# Designing a minibinder for fumarylacetoacetate hydrolase

The target is fumarylacetoacetate hydrolase from Sphingomonadaceae.

Target sequence: MTNYALSVVESGGRPVVALETGGAFYDLSKAAPDLQVDASGGILSLLQNWDRSTTILDDIAASLAGCDQAALPKPDDGAFQRLVTHPSKLIFAGLNYYDHLRIDLGITDFDKESLDPLLFLKHQGAQAASGQELAFPIQTQQLDWEVELVVIFGKSGRAIPRAEAMNYIAGYAVGVDLSARDWQNSKRHMREFDLFAGKAFDGASPVGPLFVPAQFVDSSNLGMKLWVNGELKQDSNSDQMIWSIPELIEWISRHMTIEPGDMLFTGSPAGVGLISGTYLKPGDEVRAEIAGLGILTTRLSS

Starting binder: MEEEEGEEGDNNVDYIEMMFLFKYLKNKFKNLKENGGDKEEIKKLLKLAKRFRKRFKKLMDKEMREEFEELIKEIEERL

Computed backbone of the complex, before any changes:
């Protein structure tokens, strides 16, 4: 079995869905014409019939080495596009890491059985590509980072039992949950708090550049790191997750239909800027890495 | 004296974190009452509650502050 990832890259002035293996990128429209890839949605057309897609992708991944006809130039950071152009929804778990509770909040014996998960949504257009230069939100003085493991779905379902939840996952990506803490926690809000104000801005949800199929990922044990201008800010592991991915999917799907292309940001570990009072500035670069999923680059305008 | 920079970091929590921590304290104290927690556990909880009171002072309205002070009083009475 040859490990592979998917990405969307610009080539010849338009988006191309690519298969990545061994650091090389291949144009799927040429390598697997039977998939009939429609790049206008990014990888969405593959996700909508994921079982069939993986059958074809698994077969061709082993034979692509040296296939000059489908080979793409190695993408620059600026070549990466959104993995799913318009996902139906972006779902976020808050306060979902034991190390965040312990290190940042001083809680060492949390009992999750007394609570339900904290979830919120961002506008699906908030997604940003790796390497995209993002306009710095002009009026925030407290722009913050959060590395998150992102689940991307490949099957539709409602009221999904926990035991079946993993069957709905197509794969994973690196994500960042950008947060304007001063907009979120302003005294001008009716309750002095508003997640929309702090999190639902353009470019608030970078994801990518690689989508890694679920069969290649043990999501319960992934190293997670984030740097700001080369300085390490977060260093943790997905084994610190409080509500597991199956638990989150079960809870979410009681309330809404999960659809192919939906993204679930599963929470962020200790080390967010809010806790230390340090924040992003114009011109900063954020790099986020999750083991086996690659590196997501977020660039903020000067 | 200006050696107290660490205290400013304790004010960097938000309303959701405050409500979560308050619920955590209430549930922990209820459990200790029902299961016969010893004095060392209650002292530890009281210390944490006083630390949270200090951290959330700026975020609490009058009603929340009164409820939080009542919780601290109840914990103290158990000692």
């Amino acid at each position: 079995m040859t490990n592979y990832a998917l990405s969307v890259v610009e080539s010849g002035g338009r988006p191309v869905v690519a298969l990545e293996t061994g650091g090389a990128f291949y144009d799927l429209s040429k390598a697997a014409p039977d998939l009939q890839v429609d790049a206008s949605g990014g990888i969405l057309s593959l996700l909508q019939n994921w079982d069939r897609s993986t059958t074809i992708l698994d077969d061709i991944a082993a034979s692509l080495a040296g296939c000059d006809q489908a080979a793409l130039p190695k993408p620059d950071d600026g070549a990466f596009q959104r993995l799913v152009t318009h996902p139906s929804k972006l779902i976020f778990a808050g306060l979902n890491y034991y190390d965040h509770l312990r290190i940042d909040l001083g809680i060492t014996d949390f009992d999750k059985e007394s609570l339900d998960p904290l979830l919120f949504l961002k506008h699906q257009g908030a997604q940003a590509a790796s390497g995209q230069e993002l306009a710095f939100p002009i009026q925030t003085q407290q722009l913050d980072w959060e590395v998150e493991l992102v689940v991307i779905f490949g099957k539709s379902g409602r009221a999904i039992p926990r035991a079946e939840a993993m069957n709905y996952i197509a794969g994973y990506a690196v994500g960042v949950d950008l947060s304007a803490r001063d907009w979120q926690n302003s005294k001008r809000h009716m309750r002095e708090f508003d997640l929309f104000a702090g999190k639902a801005f353009d470019g608030a949800s970078p994801v990518g550049p690689l989508f890694v199929p679920a069969q290649f990922v043990d999501s319960s044990n992934l190293g997670m790191k984030l740097w700001v201008n080369g300085e390490l800010k977060q260093d943790s592991n997905s084994d610190q997750m409080i509500w597991s991915i199956p638990e989150l999917i079960e809870w979410i799907s009681r309330h809404m239909t999960i659809e192919p292309g939906d993204m679930l940001f599963t929470g962020s570990p200790a080390g967010v800027g809010l806790i230390s009072g340090t924040y992003l500035k114009p011109g900063d670069e954020v790099r986020a890495e999750i083991a086996g999923l690659g590196i997501l680059t977020t660039r903020l305008s000067s | 004296m200006e050696e107290e920079e660490g205290e400013e970091g304790d004010n960097n929590v938000d309303y959701i974190e405050m409500m979560f921590l308050f619920k955590y304290l209430k549930n922990k104290f209820k459990n200790l009452k029902e299961n016969g927690g010893d004095k060392e556990e209650i002292k530890k909880l009281l210390k944490l509650a006083k630390r949270f009171r200090k951290r959330f002072k700026k975020l609490m309205d009058k009603e929340m502050r009164e409820e939080f002070e009542e919780l601290i009083k109840e914990i103290e009475e158990r000692l």

All structures here are computed, so every effect on binding is a prediction rather than a measurement.

## The binder's first helix

Q: Is the Phe20 to Trp variant predicted to bind the target worse than the starting design, our initial reference?

A: No, about equally. Neither version settles into a reliable pose, so there are no contacts to show what the larger ring does in helix 1. Phe20 stays.

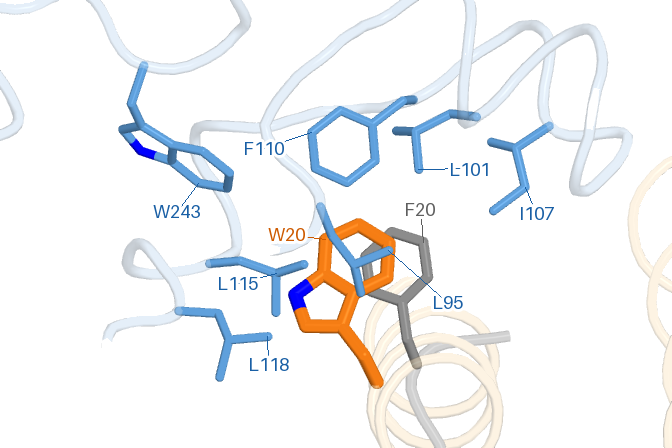
Phe20 to Trp near the target's Leu95, Leu101, Phe110 and Leu115, with the old side chain gray, the new one orange and target residues blue. In every panel, a dashed line is a polar contact in that particular model; the text counts only contacts that most of the models share.

Q: Which better describes the Tyr24 to Thr variant: a stronger predicted binder than the reference, or a weaker one?

A: A weaker one. The pose is uncertain before and after, so contacts cannot explain the drop. Threonine is much smaller than tyrosine and less suited to a helix, and either could matter. Tyr24 stays.

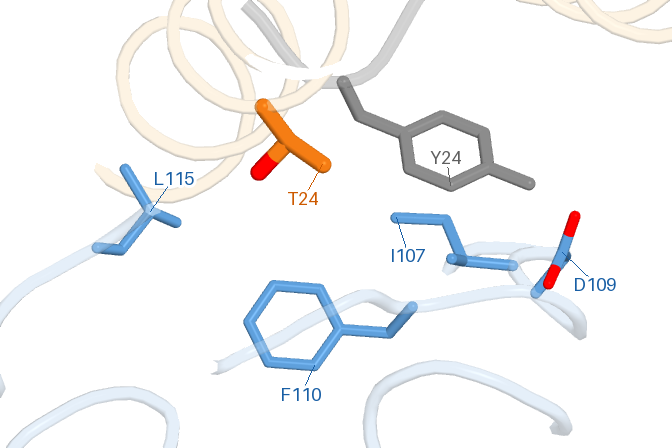
Tyr24 to Thr beside the target's Ile107, Asp109, Phe110 and Leu115.

Q: Is Asn31 to Lys expected to enhance or reduce affinity?

A: It is expected to enhance it. Where the asparagine version had no dependable placement, the lysine forms a salt bridge from helix 1 to the target's Asp111. A long, positive side chain suits this acidic loop and may help fix the binder's position. This variant becomes the reference.

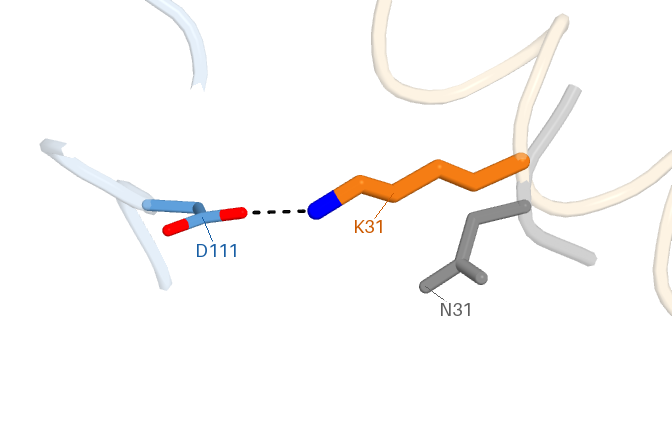
Asn31 to Lys with the target's Asp111.

Q: Is the Lys23 to Asp variant worth pursuing for binding?

A: No, it is predicted to bind worse. Lys23, also in helix 1, rests against the target's Leu115, and with aspartate the pose becomes uncertain again. Lysine's hydrocarbon stem can probably cover a leucine in a way that a short, charged aspartate cannot. The lysine is retained.

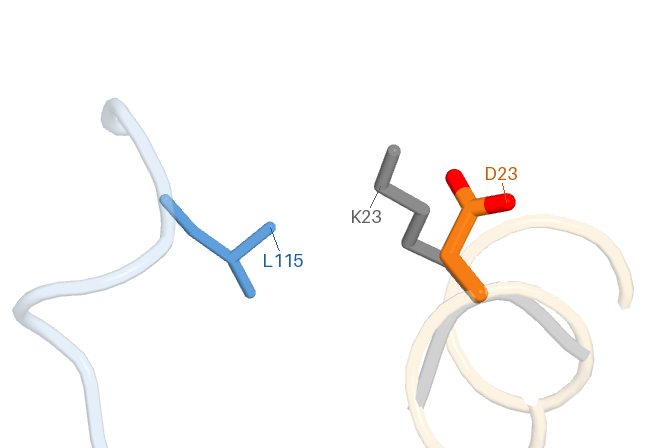
Lys23 to Asp next to the target's Leu115.

Q: Does Ile16 to Val favor or disfavor binding in the model?

A: It does neither. Ile16, early in helix 1, sits against the target's Leu95, Leu118, Phe193 and Leu195. Valine, shorter by a carbon, loses Leu195 but keeps the rest, which seems to be enough for this hydrophobic patch. The reference keeps isoleucine.

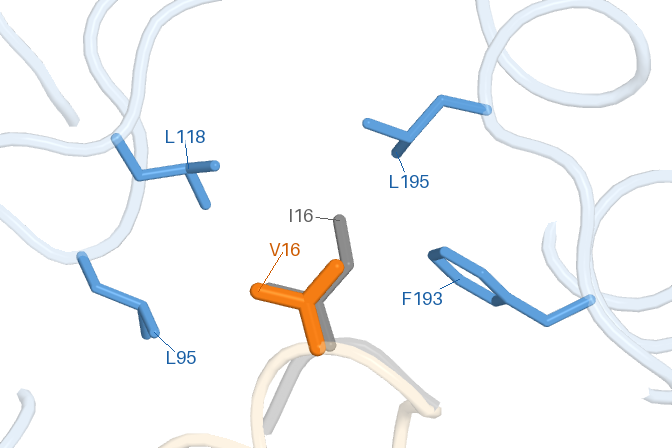
Ile16 to Val among the target's Leu95, Leu118, Phe193 and Leu195.

## The N-terminal loop and the start of helix 1

Q: Are Glu8 to His and Tyr15 to Lys, made together, neutral for predicted binding?

A: No, the pair is beneficial. Position 8, in the binder's loop, makes no lasting target contact either way. In helix 1, Tyr15 had a backbone hydrogen bond to the target's Asn185 and leaned on Phe193. Lys15 gives up that bond, lies against Glu192 and Phe193, and forms a salt bridge with Glu192. The binder's Met19 also gains contact with Phe193.

The new charge pairing is a plausible cause, but neither mutation is tested alone. Both enter the reference.

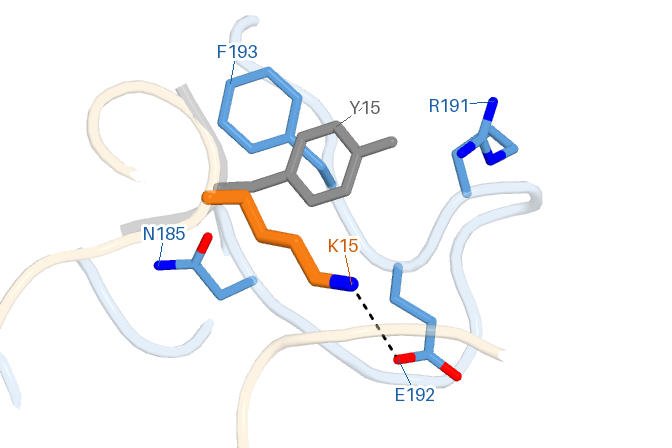
Tyr15 to Lys with the target's Asn185, Arg191, Glu192 and Phe193.

Q: Is the Glu5 to Leu variant expected to bind worse?

A: No, about equally. Neither side chain at this loop position engages the target consistently, which may be why trading a charge for a hydrophobic group matters so little. Glu5 stays.

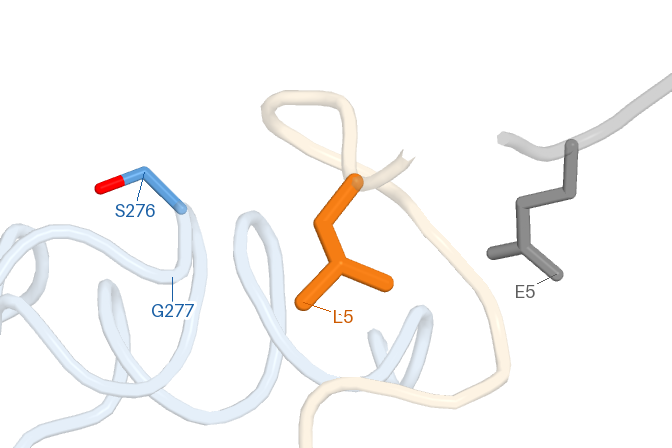
Glu5 to Leu near the target's Ser276 and Gly277, with the old binder laid onto the new pose.

Q: Does the model make the Ile16 to Glu variant a stronger binder than the reference, or a weaker one?

A: A far weaker one. In the current reference, Ile16 contacts the target's Leu118 and Phe193, and glutamate keeps only Leu118. Elsewhere, the binder's Met19 loses Phe193, and its Asp61 and Glu63 lose their salt bridges to Arg191. Its Arg55 gains packing and a backbone hydrogen bond at the target's Leu105.

Since valine was tolerated, the likely problem is placing a charge in a hydrophobic patch, with effects that spread across the interface. Ile16 stays.

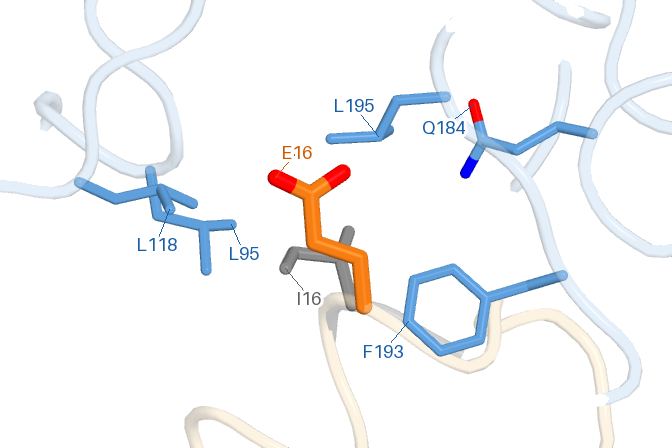
Ile16 to Glu among the target's Leu95, Leu118, Gln184, Phe193 and Leu195.

## Near the target's Arg191, Asp109 and Leu105

Q: Is Met64 to Ala expected to raise or lower affinity?

A: It is expected to do neither. Met64, in helix 3, only grazes the target's Arg191, as does alanine. The long side chain apparently adds little to the interface, and the reference is unchanged.

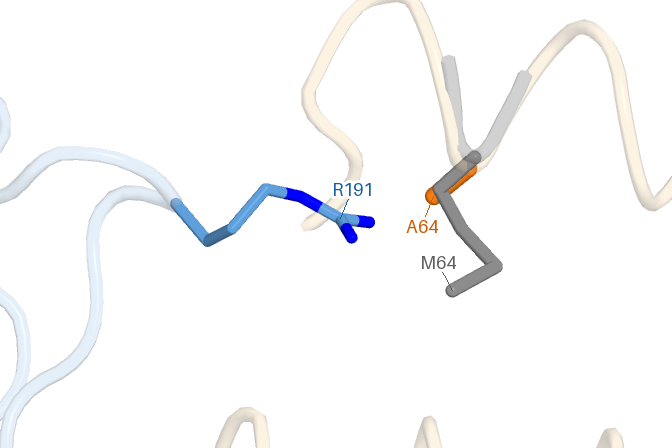
Met64 to Ala beside the target's Arg191.

Q: Is the Lys28 to Tyr variant worth pursuing for binding?

A: No, its predicted binding is worse. Lys28 reaches from helix 1 to make a salt bridge with the target's Asp109, while tyrosine finds no stable contact. An uncharged ring seems a poor substitute opposite this acidic residue. Lys28 stays.

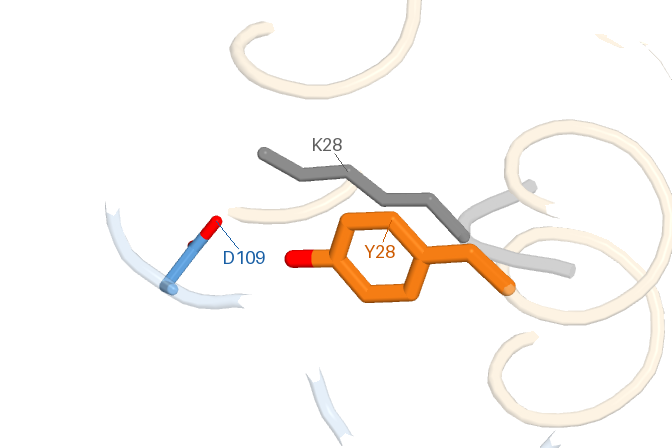
Lys28 to Tyr with the target's Asp109.

Q: Is Leu21 to Val predicted to favor or disfavor binding?

A: It favors binding. Leu21, in helix 1, touches the target's Leu105 and Ile107, whereas valine touches only Leu105. That lost contact does not explain the gain, though a smaller hydrophobic side chain may let the helix sit more comfortably. Val21 joins the reference.

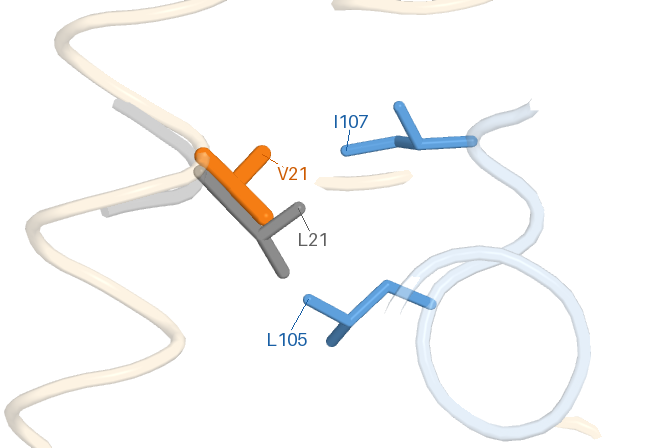
Leu21 to Val next to the target's Leu105 and Ile107.

Q: With Val21 in place, is Lys28 to Tyr a neutral change for predicted binding?

A: No, it is detrimental. The salt bridge to the target's Asp109 disappears again, and the tyrosine merely brushes that residue. The same result in a second background strengthens the inference that the charge matters. The reference keeps Lys28.

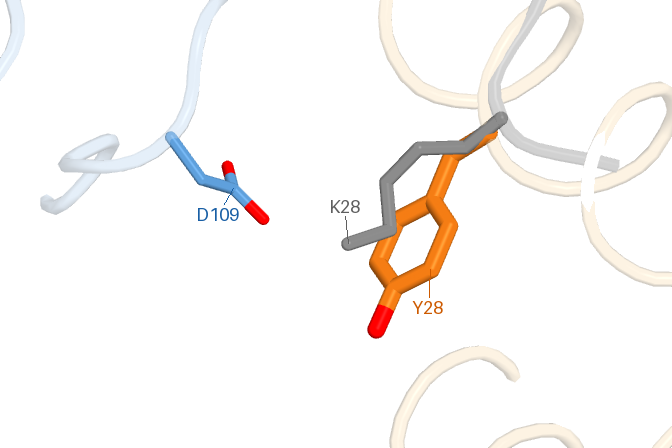
Lys28 to Tyr in the Val21 background, with the target's Asp109.

## Around the target's His100 and Ile275

Q: Is the variant with Asn11 to His and Glu17 to Met predicted to bind worse?

A: No, about equally. The binder's loop residue Asn11 rests on the target's Ile275, a contact histidine does not maintain. Glu17, in helix 1, lies against Leu95, His100 and Leu105 and hydrogen-bonds to His100. Methionine keeps Leu105 but trades the others for Leu274 and Ile275. The salt bridge from the binder's Asp61 to Arg191 is also lost.

New hydrophobic packing may offset these losses, although the mutations' separate effects are unknown. Neither is carried forward.

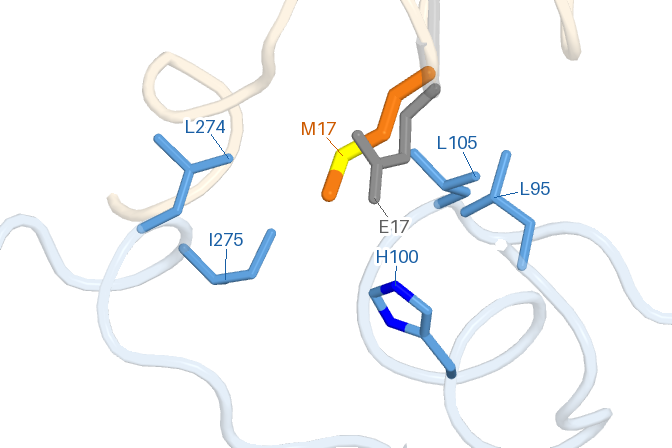
Glu17 to Met, made alongside Asn11 to His, with the target's Leu95, His100, Leu105, Leu274 and Ile275.

Q: Is the Glu17 to Asp variant a stronger or weaker predicted binder than the reference?

A: Neither; it binds equivalently. The shorter acid retains the hydrogen bond to the target's His100 and the contact with Leu105, while losing its packing against Leu95 and His100. That packing appears dispensable. Glu17 stays.

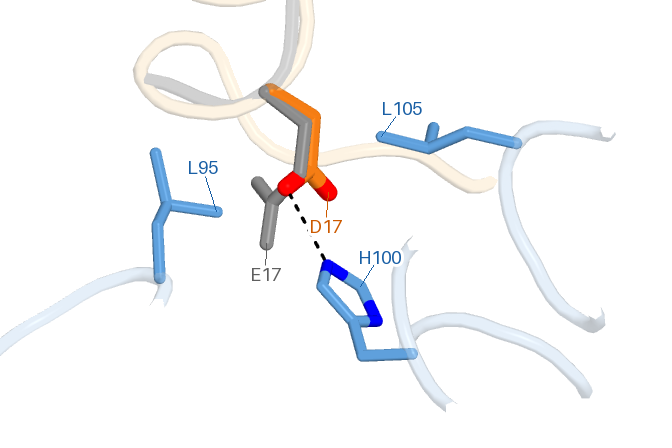
Glu17 to Asp with the target's Leu95, His100 and Leu105.

Q: Are Glu17 to Met and Lys28 to Tyr together expected to enhance or reduce affinity?

A: They are expected to reduce it. Met17 again exchanges the target's Leu95 and His100 for Leu274 and Ile275 while keeping Leu105. Tyr28 loses the salt bridge to Asp109 and holds no other contact. The binder's Lys44 now pairs with Asp109, and its Val21 comes away from Leu105.

Lys28 to Tyr was harmful alone in this same reference, so it could account for the decline; methionine's share is unclear. Neither mutation is kept.

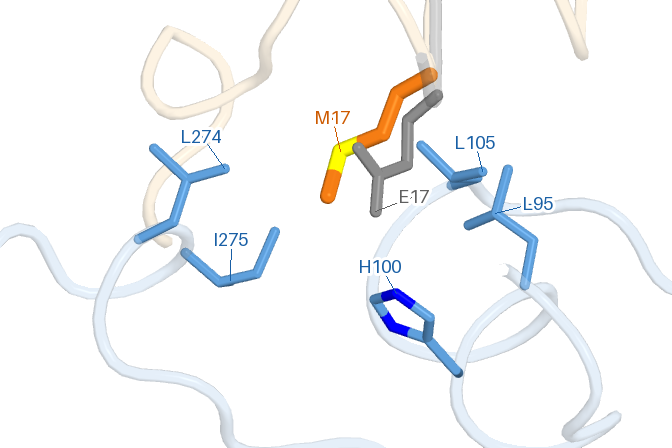
Glu17 to Met, made alongside Lys28 to Tyr, with the target's Leu95, His100, Leu105, Leu274 and Ile275.

## What this target wants from a binder

The best design carries Glu8 to His, Tyr15 to Lys, Leu21 to Val and Asn31 to Lys. It is predicted to bind far better than the start, and its modeled interface is confident.

Final binder: MEEEEGEHGDNNVDKIEMMFVFKYLKNKFKKLKENGGDKEEIKKLLKLAKRFRKRFKKLMDKEMREEFEELIKEIEERL

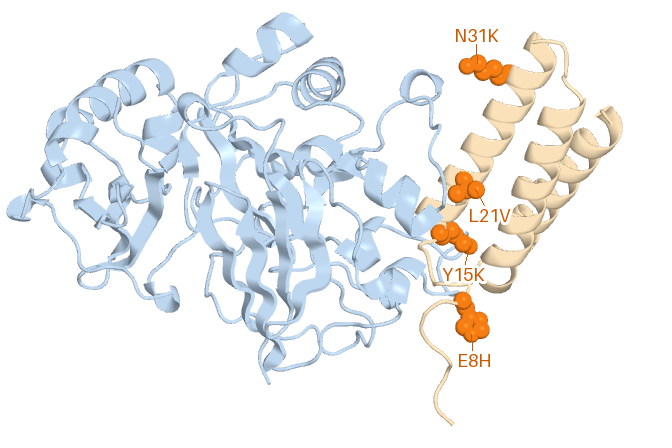
The final complex, with the target pale blue, the binder pale orange and side chains that differ from the start as orange spheres.

The predictions favor a hydrophobic face on helix 1. Position 16 needs a nonpolar side chain, isoleucine or valine, against the target's Leu95, Leu118 and Phe193. The binder's Phe20 covers Leu95, Leu101, Leu105, Phe110 and Leu115, while its Tyr24 lies on Ile107 and Phe110 and hydrogen-bonds to Asp109. At position 21, facing Leu105, valine is preferred to leucine.

Around that face, the models favor lysines: Lys15 by the target's Glu192, Lys23 over Leu115 and Lys28 opposite Asp109. Lys31 also helped, although its bridge to Asp111 is not among the final contacts. Position 17 accepts either acidic residue beside His100.

Further support comes from binder residues never varied here. Asn12 makes a backbone hydrogen bond with the target's Ile275, Asp14 pairs with Arg181, and Asp61 pairs with Arg191. Asn27 and Arg55 hydrogen-bond to the backbones of Ser114 and Asp104, respectively, and Phe52 rests on Leu105.

The predictions argue against aspartate at binder position 23, threonine at 24, tyrosine at 28 and, most strongly, glutamate in the hydrophobic contact at 16.